Interviewer: The target is the mannitol operon repressor from Gammaproteobacteria: MKLSEKDFEDFTEVLLKNTAELCPPEEQEIVKKITSFRQVLIEESDRGCALMAVAFIDELLIDLLKAYFIENEALIGRMLSSSGSLGSFSSRIDMAYALGLMSKNVVHDLNILRKIRNDFAHVSKPLTFEEDGLRSRCFALAVMPFPAGLKARSRFCRSMVIAANEIEFARLDLTKCQVRANYNGEKTATSLNELKKFVEDRFSVDLSNSI

The starting nanobody is: QVQLVESGGGLVQPGGSLRLSCVASGFTDSGGSYVSMGWFRQAPGKEREGLSRITLGRGGGTSYSDSVKGRFTISRDNAKNTVYLQMNSLKPEDTAVYYCARREFFFSSNLPTIYWGQGTQVTVSS

Co-folded model of the target and the binder:
């Protein structure tokens, strides 16, 4: 028996309403976003599932990094563009990990999800998660202990959901970097001029063209 | 096994102050979950009211209801597994049982679990 997208959304709404007192709106939005995306994947081919899931995670990573870095849309946008220093999925994973925004086992699994996406992207033949190489990658997912009978696609999707939740809740639970106050060049110039005058007076010299 | 214990309640005159403490015990490392703690109160004949919340993770973000903003301050000491509520400028309307709550959002289930303390009485009376 198969639940419709609307049936699943209605069930999720009832659960959220019953816990809404203790689940602020921004957390409820995360639950709805991730649950709704899982529903979109139900009807997808294995290839569509893998490609869409990695694109979804990568978009969440971009939002995480934007939330963490200083407020500078032009600079951060340039860094995250395809030609920028953070222009690849792998570079965004590395940056989020280096910043302490993601756990080691989630990073492990995201790198596996990336490789699975690449396999689907580079092969024109029909593929499934149960193909020996892809199956082996899914069985290497380690973010949680999976039941022994759980199929490869289910392992992929569960790891994806866990990663999405960690990324989104890290985005809510961070302190944004702040731009450092400007260097006080006027104070420096004043201090150097005071030193110059002290030296000029103390040693009876003229330093007008030197310091 | 898991437990939240409130303390610091009592009787105080209007305009006075109290500091509530909530000690959490028996909870494991929050790995794979998002954890916040907060304070609620319930006066006789009224619905339970959320007052304040603090996240236990990196950000330590806080929020307050309009009824207590500016008078109450939530804080934490993660090393002691303790959350505090500093209540200043207390009014008779603040008389209630005050509850500590802990919410854990487990990433695998995509759903929250909540734990409640037993409550501590705060009475503001001249």
């Amino acid at each position: 028996m198969k639940l419709s997208e609307k049936d699943f959304e209605d069930f999720t709404e009832v659960l959220l309403k019953n816990t809404a007192e203790l689940c602020p709106p921004e957390e409820q939005e995360i639950v709805k976003k991730i649950t709704s995306f899982r529903q979109v994947l139900i009807e997808e081919s294995d290839r569509g599932c893998a490609l869409m899931a990695v694109a979804f995670i990568d978009e969440l990573l971009i939002d995480l990094l934007k939330a963490y870095f200083i407020e500078n849309e032009a600079l951060i946008g340039r860094m995250l563009s395809s030609s920028g220093s953070l222009g690849s999925f792998s570079s965004r994973i590395d940056m989020a990990y280096a910043l302490g925004l993601m756990s080691k086992n989630v990073v492990h699994d995201l790198n596996i999800l990336r490789k699975i996406r690449n396999d689907f992207a580079h092969v024109s033949k029909p593929l499934t998660f149960e193909e020996d190489g892809l199956r082996s990658r899914c069985f290497a997912l380690a973010v949680m202990p999976f039941p022994a009978g759980l199929k490869a696609r289910s392992r992929f999707c569960r790891s994806m959901v866990i990663a999405a939740n960690e990324i989104e809740f890290a985005r809510l639970d961070l302190t944004k970097c702040q731009v450092r106050a400007n260097y006080n060049g006027e104070k420096t110039a004043t201090s150097l001029n005071e030193l110059k005058k002290f030296v000029e007076d103390r040693f009876s010299v003229d330093l007008s063209n030197s310091i | 096994q898991v437990q939240l214990v409130e303390s610091g309640g009592g009787l105080v005159q209007p305009g006075g102050s109290l500091r509530l403490s909530c000690v959490a015990s028996g909870f494991t490392d929050s790995g794979g979950s998002y954890v916040s703690m907060g304070w609620f109160r319930q006066a006789p004949g009224k619905e339970r009211e959320g007052l304040s919340r603090i996240t236990l993770g990196r950000g330590g973000g806080t929020s307050y209801s309009d009824s207590v903003k500016g008078r109450f301050t939530i804080s934490r000491d993660n090393a002691k597994n303790t959350v505090y509520l500093q209540m200043n400028s207390l009014k008779p309307e603040d008389t209630a049982v005050y509850y500590c709550a802990r919410r854990e959002f487990f990433f695998s289930s995509n759903l929250p679990t909540i734990y409640w303390g037993q409550g501590t009485q705060v009475t503001v009376s001249s």

Designer: Every structure and binding outcome discussed here is computed rather than measured.

Interviewer: Numbering each chain sequentially, take Phe105→Arg in the binder's CDR3. The phenylalanine rests against target Val31 and Phe169. What happens?

Designer: Predicted affinity decreases. Arginine keeps the Phe169 contact and forms a salt bridge with target Glu166, but binder Phe107 loses its hold on target Asn165 and Glu166. The new charge pair apparently cannot repay the disturbed packing.

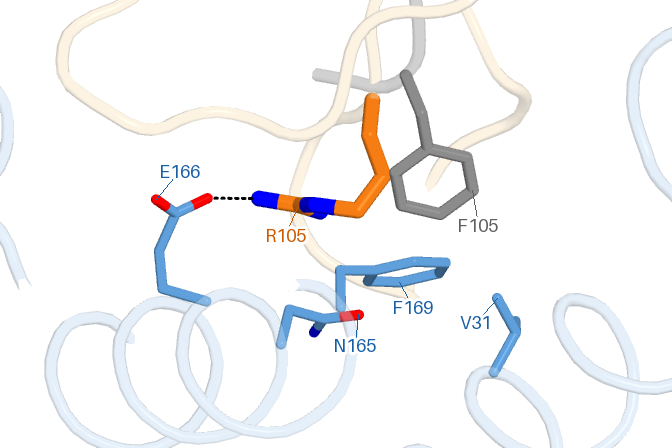
Phe105→Arg, with the old side chain gray, the new one orange, and target Val31, Asn165, Glu166 and Phe169 blue. The close-ups each come from a single predicted structure, whose polar contacts are dashed; some don't hold up in repeat predictions, and the text doesn't count them.

Interviewer: CDR3's Arg103 lies along target Leu22, Cys23 and Pro24, hydrogen-bonds to the Leu22 backbone and pairs with Glu27. What about Arg103→Ser?

Designer: The substitution is predicted to be neutral and is not kept. Serine retains only the Leu22 packing, but binder Arg53 takes over the backbone bond, which may compensate.

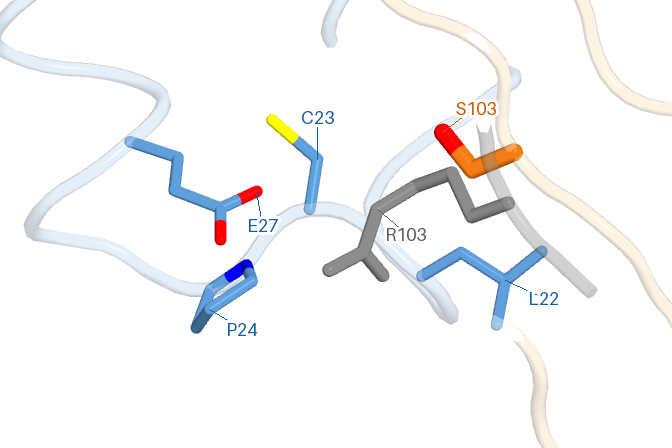
Arg103→Ser beside target Leu22, Cys23, Pro24 and Glu27.

Interviewer: And Gly57→Tyr in CDR2, where the glycine backbone hydrogen-bonds to target Asp173?

Designer: This mutant underperforms in silico and cannot be placed reliably on the target. Perhaps the loop needs glycine's small size or flexibility.

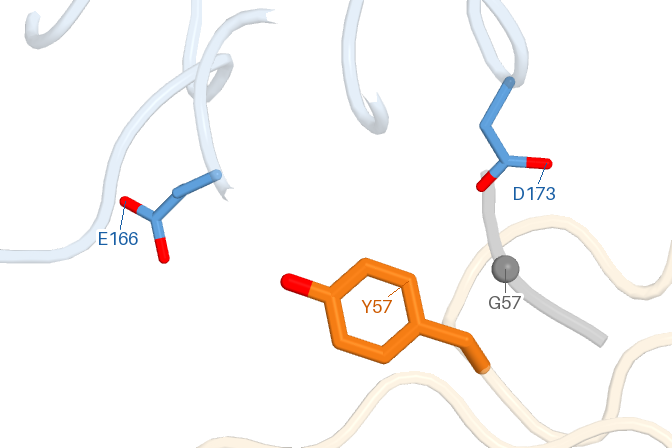
Gly57→Tyr beside target Glu166 and Asp173.

Interviewer: Consider Pro112→Ala with Thr113→Ile in CDR3. The proline grazes target Thr19, while the threonine has no consistent partner.

Designer: Predicted binding is essentially unchanged, so the parent sequence stays. Neither new residue makes a lasting target contact.

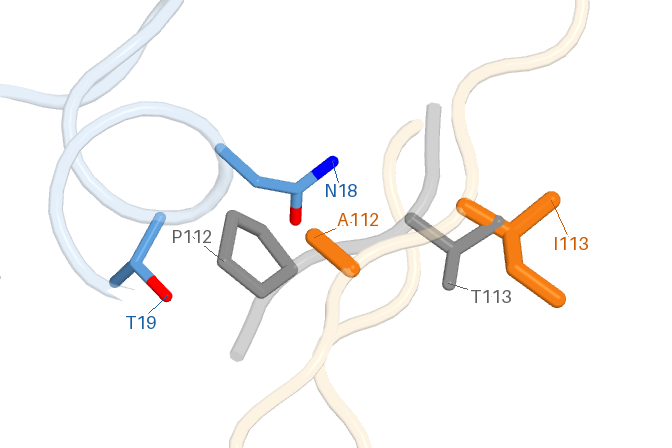
Pro112→Ala and Thr113→Ile near target Asn18 and Thr19.

Interviewer: What about Gly60→Ile in CDR2 with Leu111→Phe in CDR3? The glycine brushes target Asp173, and the leucine sits against target Leu15.

Designer: Predicted binding is much weaker, with no dependable bound arrangement. Either larger side chain could crowd the interface, but their effects cannot be separated.

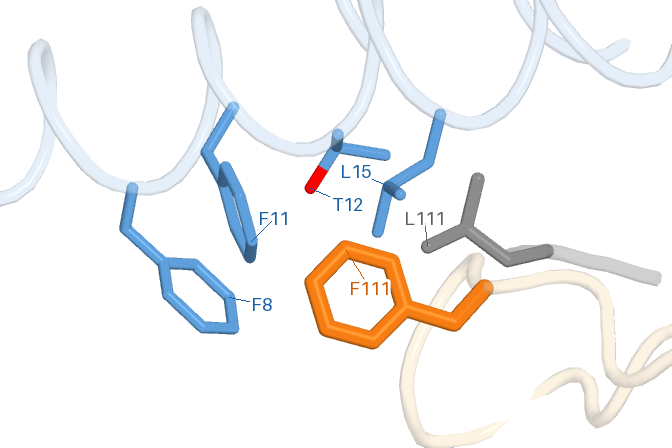
Leu111→Phe beside target Phe8, Phe11, Thr12 and Leu15.

Interviewer: And Pro112→Ala alone, replacing that glancing contact with target Thr19?

Designer: Predicted affinity increases greatly, and this mutant becomes the parent sequence. Ala112 packs against target Leu22, and its backbone hydrogen-bonds to target Asn18, which binder Leu111 now also touches. Removing proline frees a backbone NH and relaxes the loop, probably letting it settle against this helix. Thr113→Ile seems to have cancelled that benefit in the earlier pair, though the contacts don't show why.

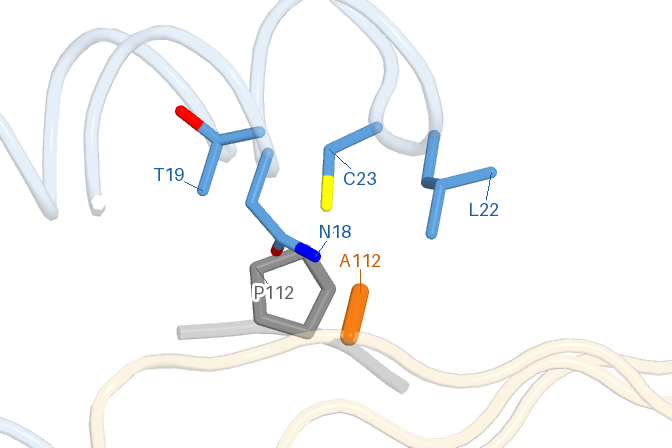
Pro112→Ala beside target Asn18, Thr19, Leu22 and Cys23.

Interviewer: How does CDR2's Thr55→Val fare with Arg103→Tyr? The threonine hydrogen-bonds to target Asp173, and the arginine engages target Leu22, Cys23 and Glu27.

Designer: The pair underperforms badly in silico, leaving its placement uncertain. Valine lacks the bonding hydroxyl, and tyrosine puts a rigid ring where a flexible cation was. Either could be responsible.

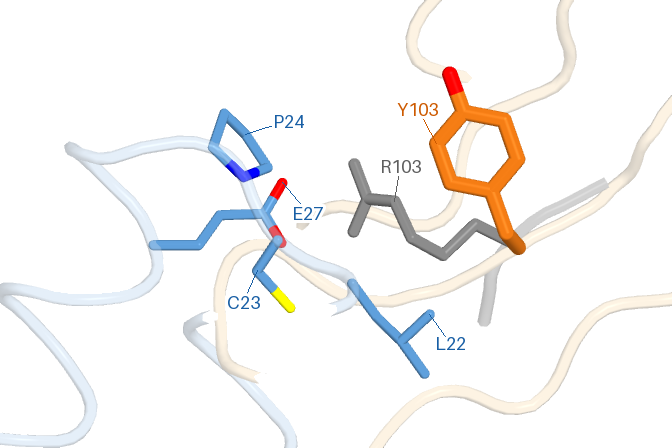
Arg103→Tyr, overlaid on the parent's pose, with target Leu22, Cys23, Pro24 and Glu27.

Interviewer: CDR2's Arg58 hydrogen-bonds to target Tyr68, Asp173 and the backbones of Leu99 and Gly100, and leans on Leu101. What does Arg58→Asn do?

Designer: It is predicted to be deleterious. Asparagine only skims Asp173, and the salt bridge from binder Arg53 to target Glu26 disappears. The new side chain is probably too short to reach those backbone carbonyls.

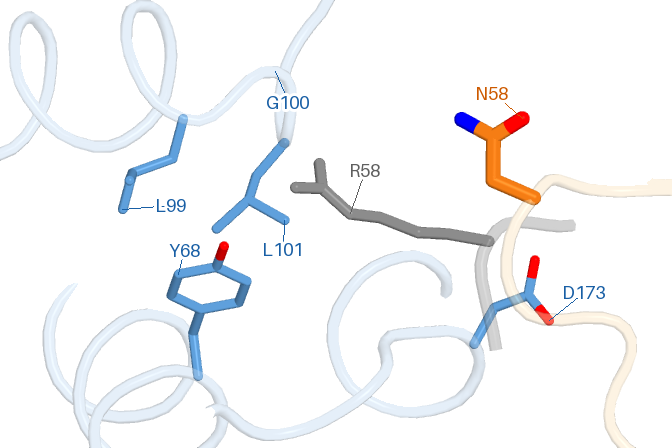
Arg58→Asn beside target Tyr68, Leu99, Gly100, Leu101 and Asp173.

Interviewer: Take Thr55→Ser with CDR3's Asn110→Gly. The old residues hydrogen-bond to target Asp173 and Asn165, respectively.

Designer: This mutant outperforms the parent sequence in silico and replaces it. Serine preserves the Asp173 bond, Gly110 lightly touches target Leu15 and Thr19, and binder Phe105 gains packing against Asn165. Glycine may let CDR3 fit more closely, but neither substitution can be credited alone.

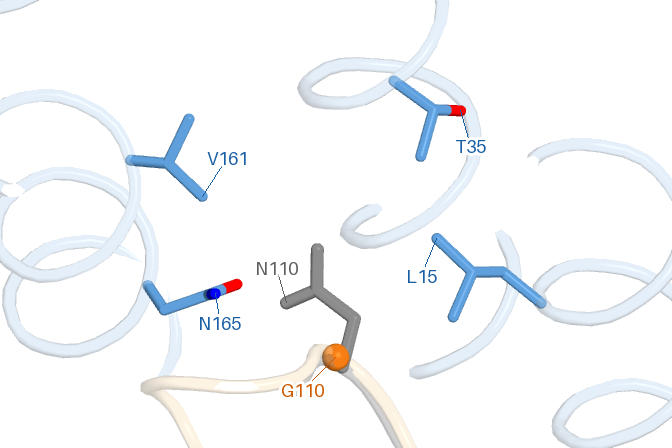
Asn110→Gly beside target Leu15, Thr35, Val161 and Asn165.

Interviewer: What about CDR2's Gly61→Lys with Arg103→Tyr? The glycine just reaches target Asp173, while the arginine spans target Leu22 to Pro24 and pairs with Glu27.

Designer: Predicted affinity decreases sharply, and no trustworthy complex emerges. Tyrosine is a suspect because both mutants carrying it behave alike, but neither isolates it.

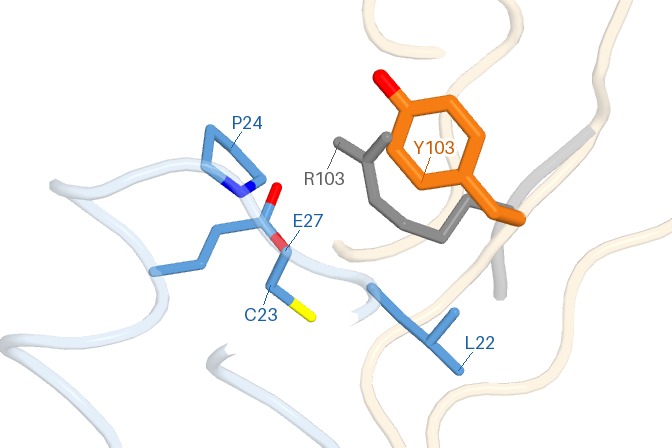
Arg103→Tyr, superimposed on the parent's pose, with target Leu22, Cys23, Pro24 and Glu27.

Interviewer: Suppose that same arginine changes through Arg103→Lys, alongside Ser108→Arg in CDR3, where serine rests on target Ile162.

Designer: The combination is predicted to be strongly deleterious, and its contacts cannot be assigned confidently. Lysine keeps the charge but changes the hydrogen-bonding geometry, while a bulky, charged Arg108 may suit hydrophobic Ile162 poorly. Either or both could matter.

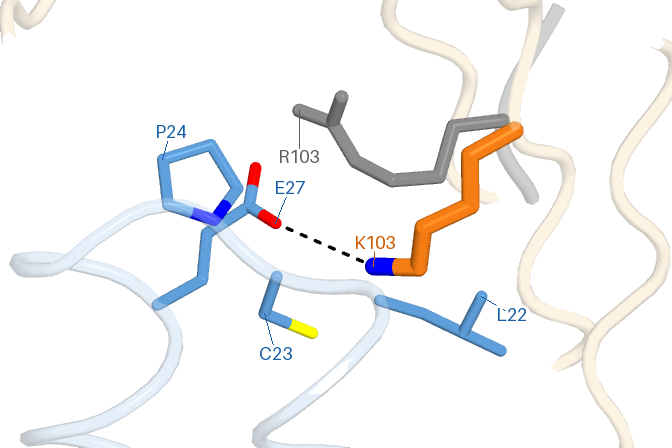
Arg103→Lys beside target Leu22, Cys23, Pro24 and Glu27.

Interviewer: And Arg103→His with Thr113→Ile? The arginine has those same partners, and the threonine now grazes target Leu22.

Designer: Predicted binding is far weaker. Histidine touches target Cys23 and hydrogen-bonds to Glu27 but loses Leu22, while Ile113 finds no stable partner. Binder Arg53 also loses its salt bridge to target Glu26. Weaker charge pairing may contribute, as may the isoleucine.

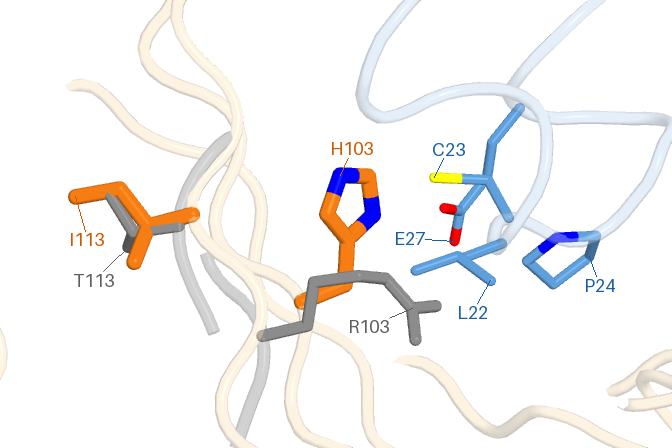
Arg103→His and Thr113→Ile near target Leu22, Cys23, Pro24 and Glu27.

Interviewer: How about Arg58→Asp with Phe105→Gln? Here the arginine bonds to target Leu99, Gly100 and Asp173, and the phenylalanine nestles among target Thr19, Val31, Asn165 and Phe169.

Designer: This mutant underperforms by a wide margin in silico. The binder shifts, Asp58 scarcely meets Asp173, and Gln105 keeps only Phe169. Repulsion between the aspartates and lost aromatic packing are both plausible causes.

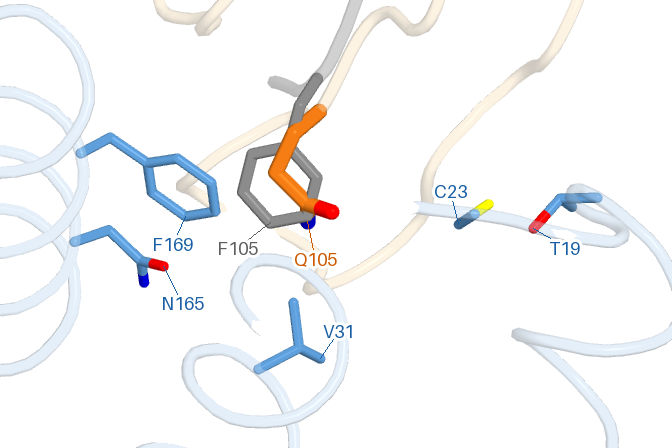
Phe105→Gln beside target Thr19, Cys23, Val31, Asn165 and Phe169.

Interviewer: What if Arg58→Asp comes instead with Arg53→His in CDR2? Arg53 lies against target Pro24 and pairs with Glu26.

Designer: Predicted affinity decreases steeply. Histidine keeps Pro24 without the salt bridge, and Asp58 keeps its backbone bond to target Asp173 but loses Leu99 and Gly100. Binder Arg103 also lets go of target Leu22. Removing positive charge and adding negative charge probably suits this acidic surface poorly.

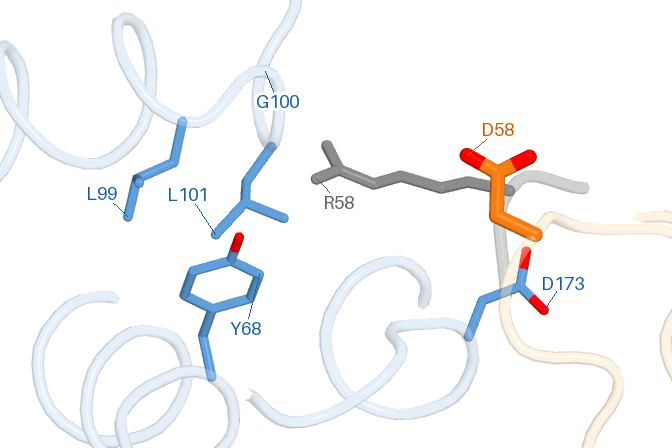
Arg58→Asp beside target Tyr68, Leu99, Gly100, Leu101 and Asp173.

Interviewer: And Arg103→His alone, at the contact with target Leu22, Cys23, Pro24 and Glu27?

Designer: It is predicted to be strongly deleterious even without Thr113→Ile. Histidine still touches Leu22 and Cys23, but the backbone bond and Glu27 salt bridge vanish, as does binder Arg53's bridge to target Glu26. Since serine is tolerated, albeit in the starting sequence, lost charge alone is an incomplete explanation. The ring may obstruct adjustments that a small residue allows.

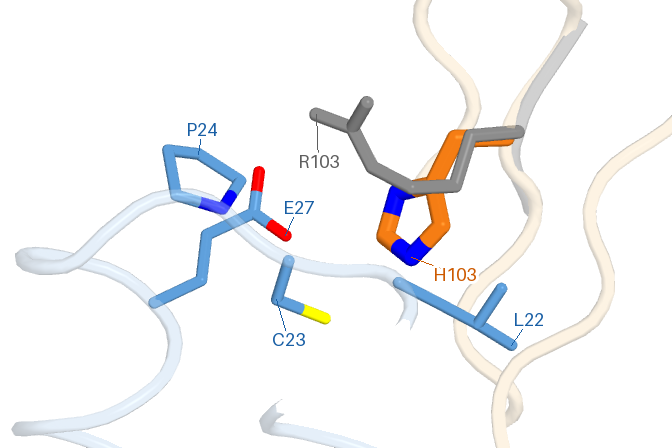
Arg103→His beside target Leu22, Cys23, Pro24 and Glu27.

Interviewer: Which design ranks highest overall?

Designer: The one carrying Thr55→Ser, Asn110→Gly and Pro112→Ala, whose predicted binding is much stronger than the starting nanobody's, with a confidently modelled interface: QVQLVESGGGLVQPGGSLRLSCVASGFTDSGGSYVSMGWFRQAPGKEREGLSRISLGRGGGTSYSDSVKGRFTISRDNAKNTVYLQMNSLKPEDTAVYYCARREFFFSSGLATIYWGQGTQVTVSS

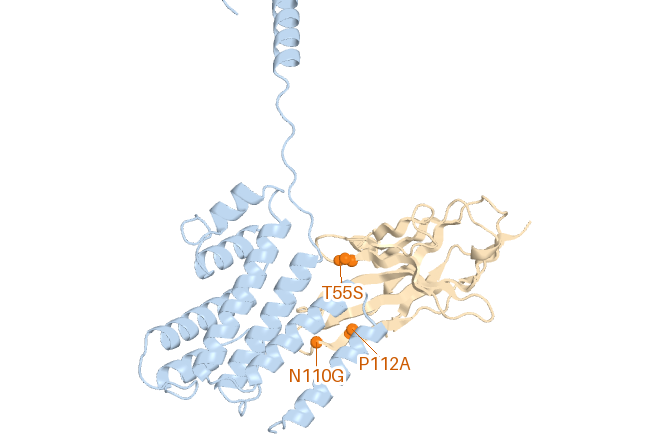
The whole complex, with the target pale blue, the binder pale orange and side chains that differ from the start as orange spheres.

Interviewer: What does this target want from a binder?

Designer: The predictions favor a hydrophobic CDR3 against the target's helices: Phe105 and Phe107 around target Asn165 and Phe169, and Leu111 and Ile114 on target Leu15 and Leu22. The clearest gain comes from alanine at 112, whose backbone can bond to target Asn18, with Thr113 retained beside it. Gly110 and Ser55 are favored as a pair.

Around that packing, they favor arginine at binder 53 for target Glu26 and at 58 for the target's Leu99 and Gly100 backbone, with a hydroxyl at 55 and a glycine-rich CDR2 meeting target Asp173. Binder Arg103 links target Leu22 and Glu27, although serine is tolerated there in the starting sequence.

In the binder, they disfavor Tyr57, Asn58, His103 and Arg105 individually. Aspartate at 58, tyrosine or lysine at 103, glutamine at 105 and added bulk at 60, 61, 108 or 111 also look risky, but that evidence comes only from paired substitutions.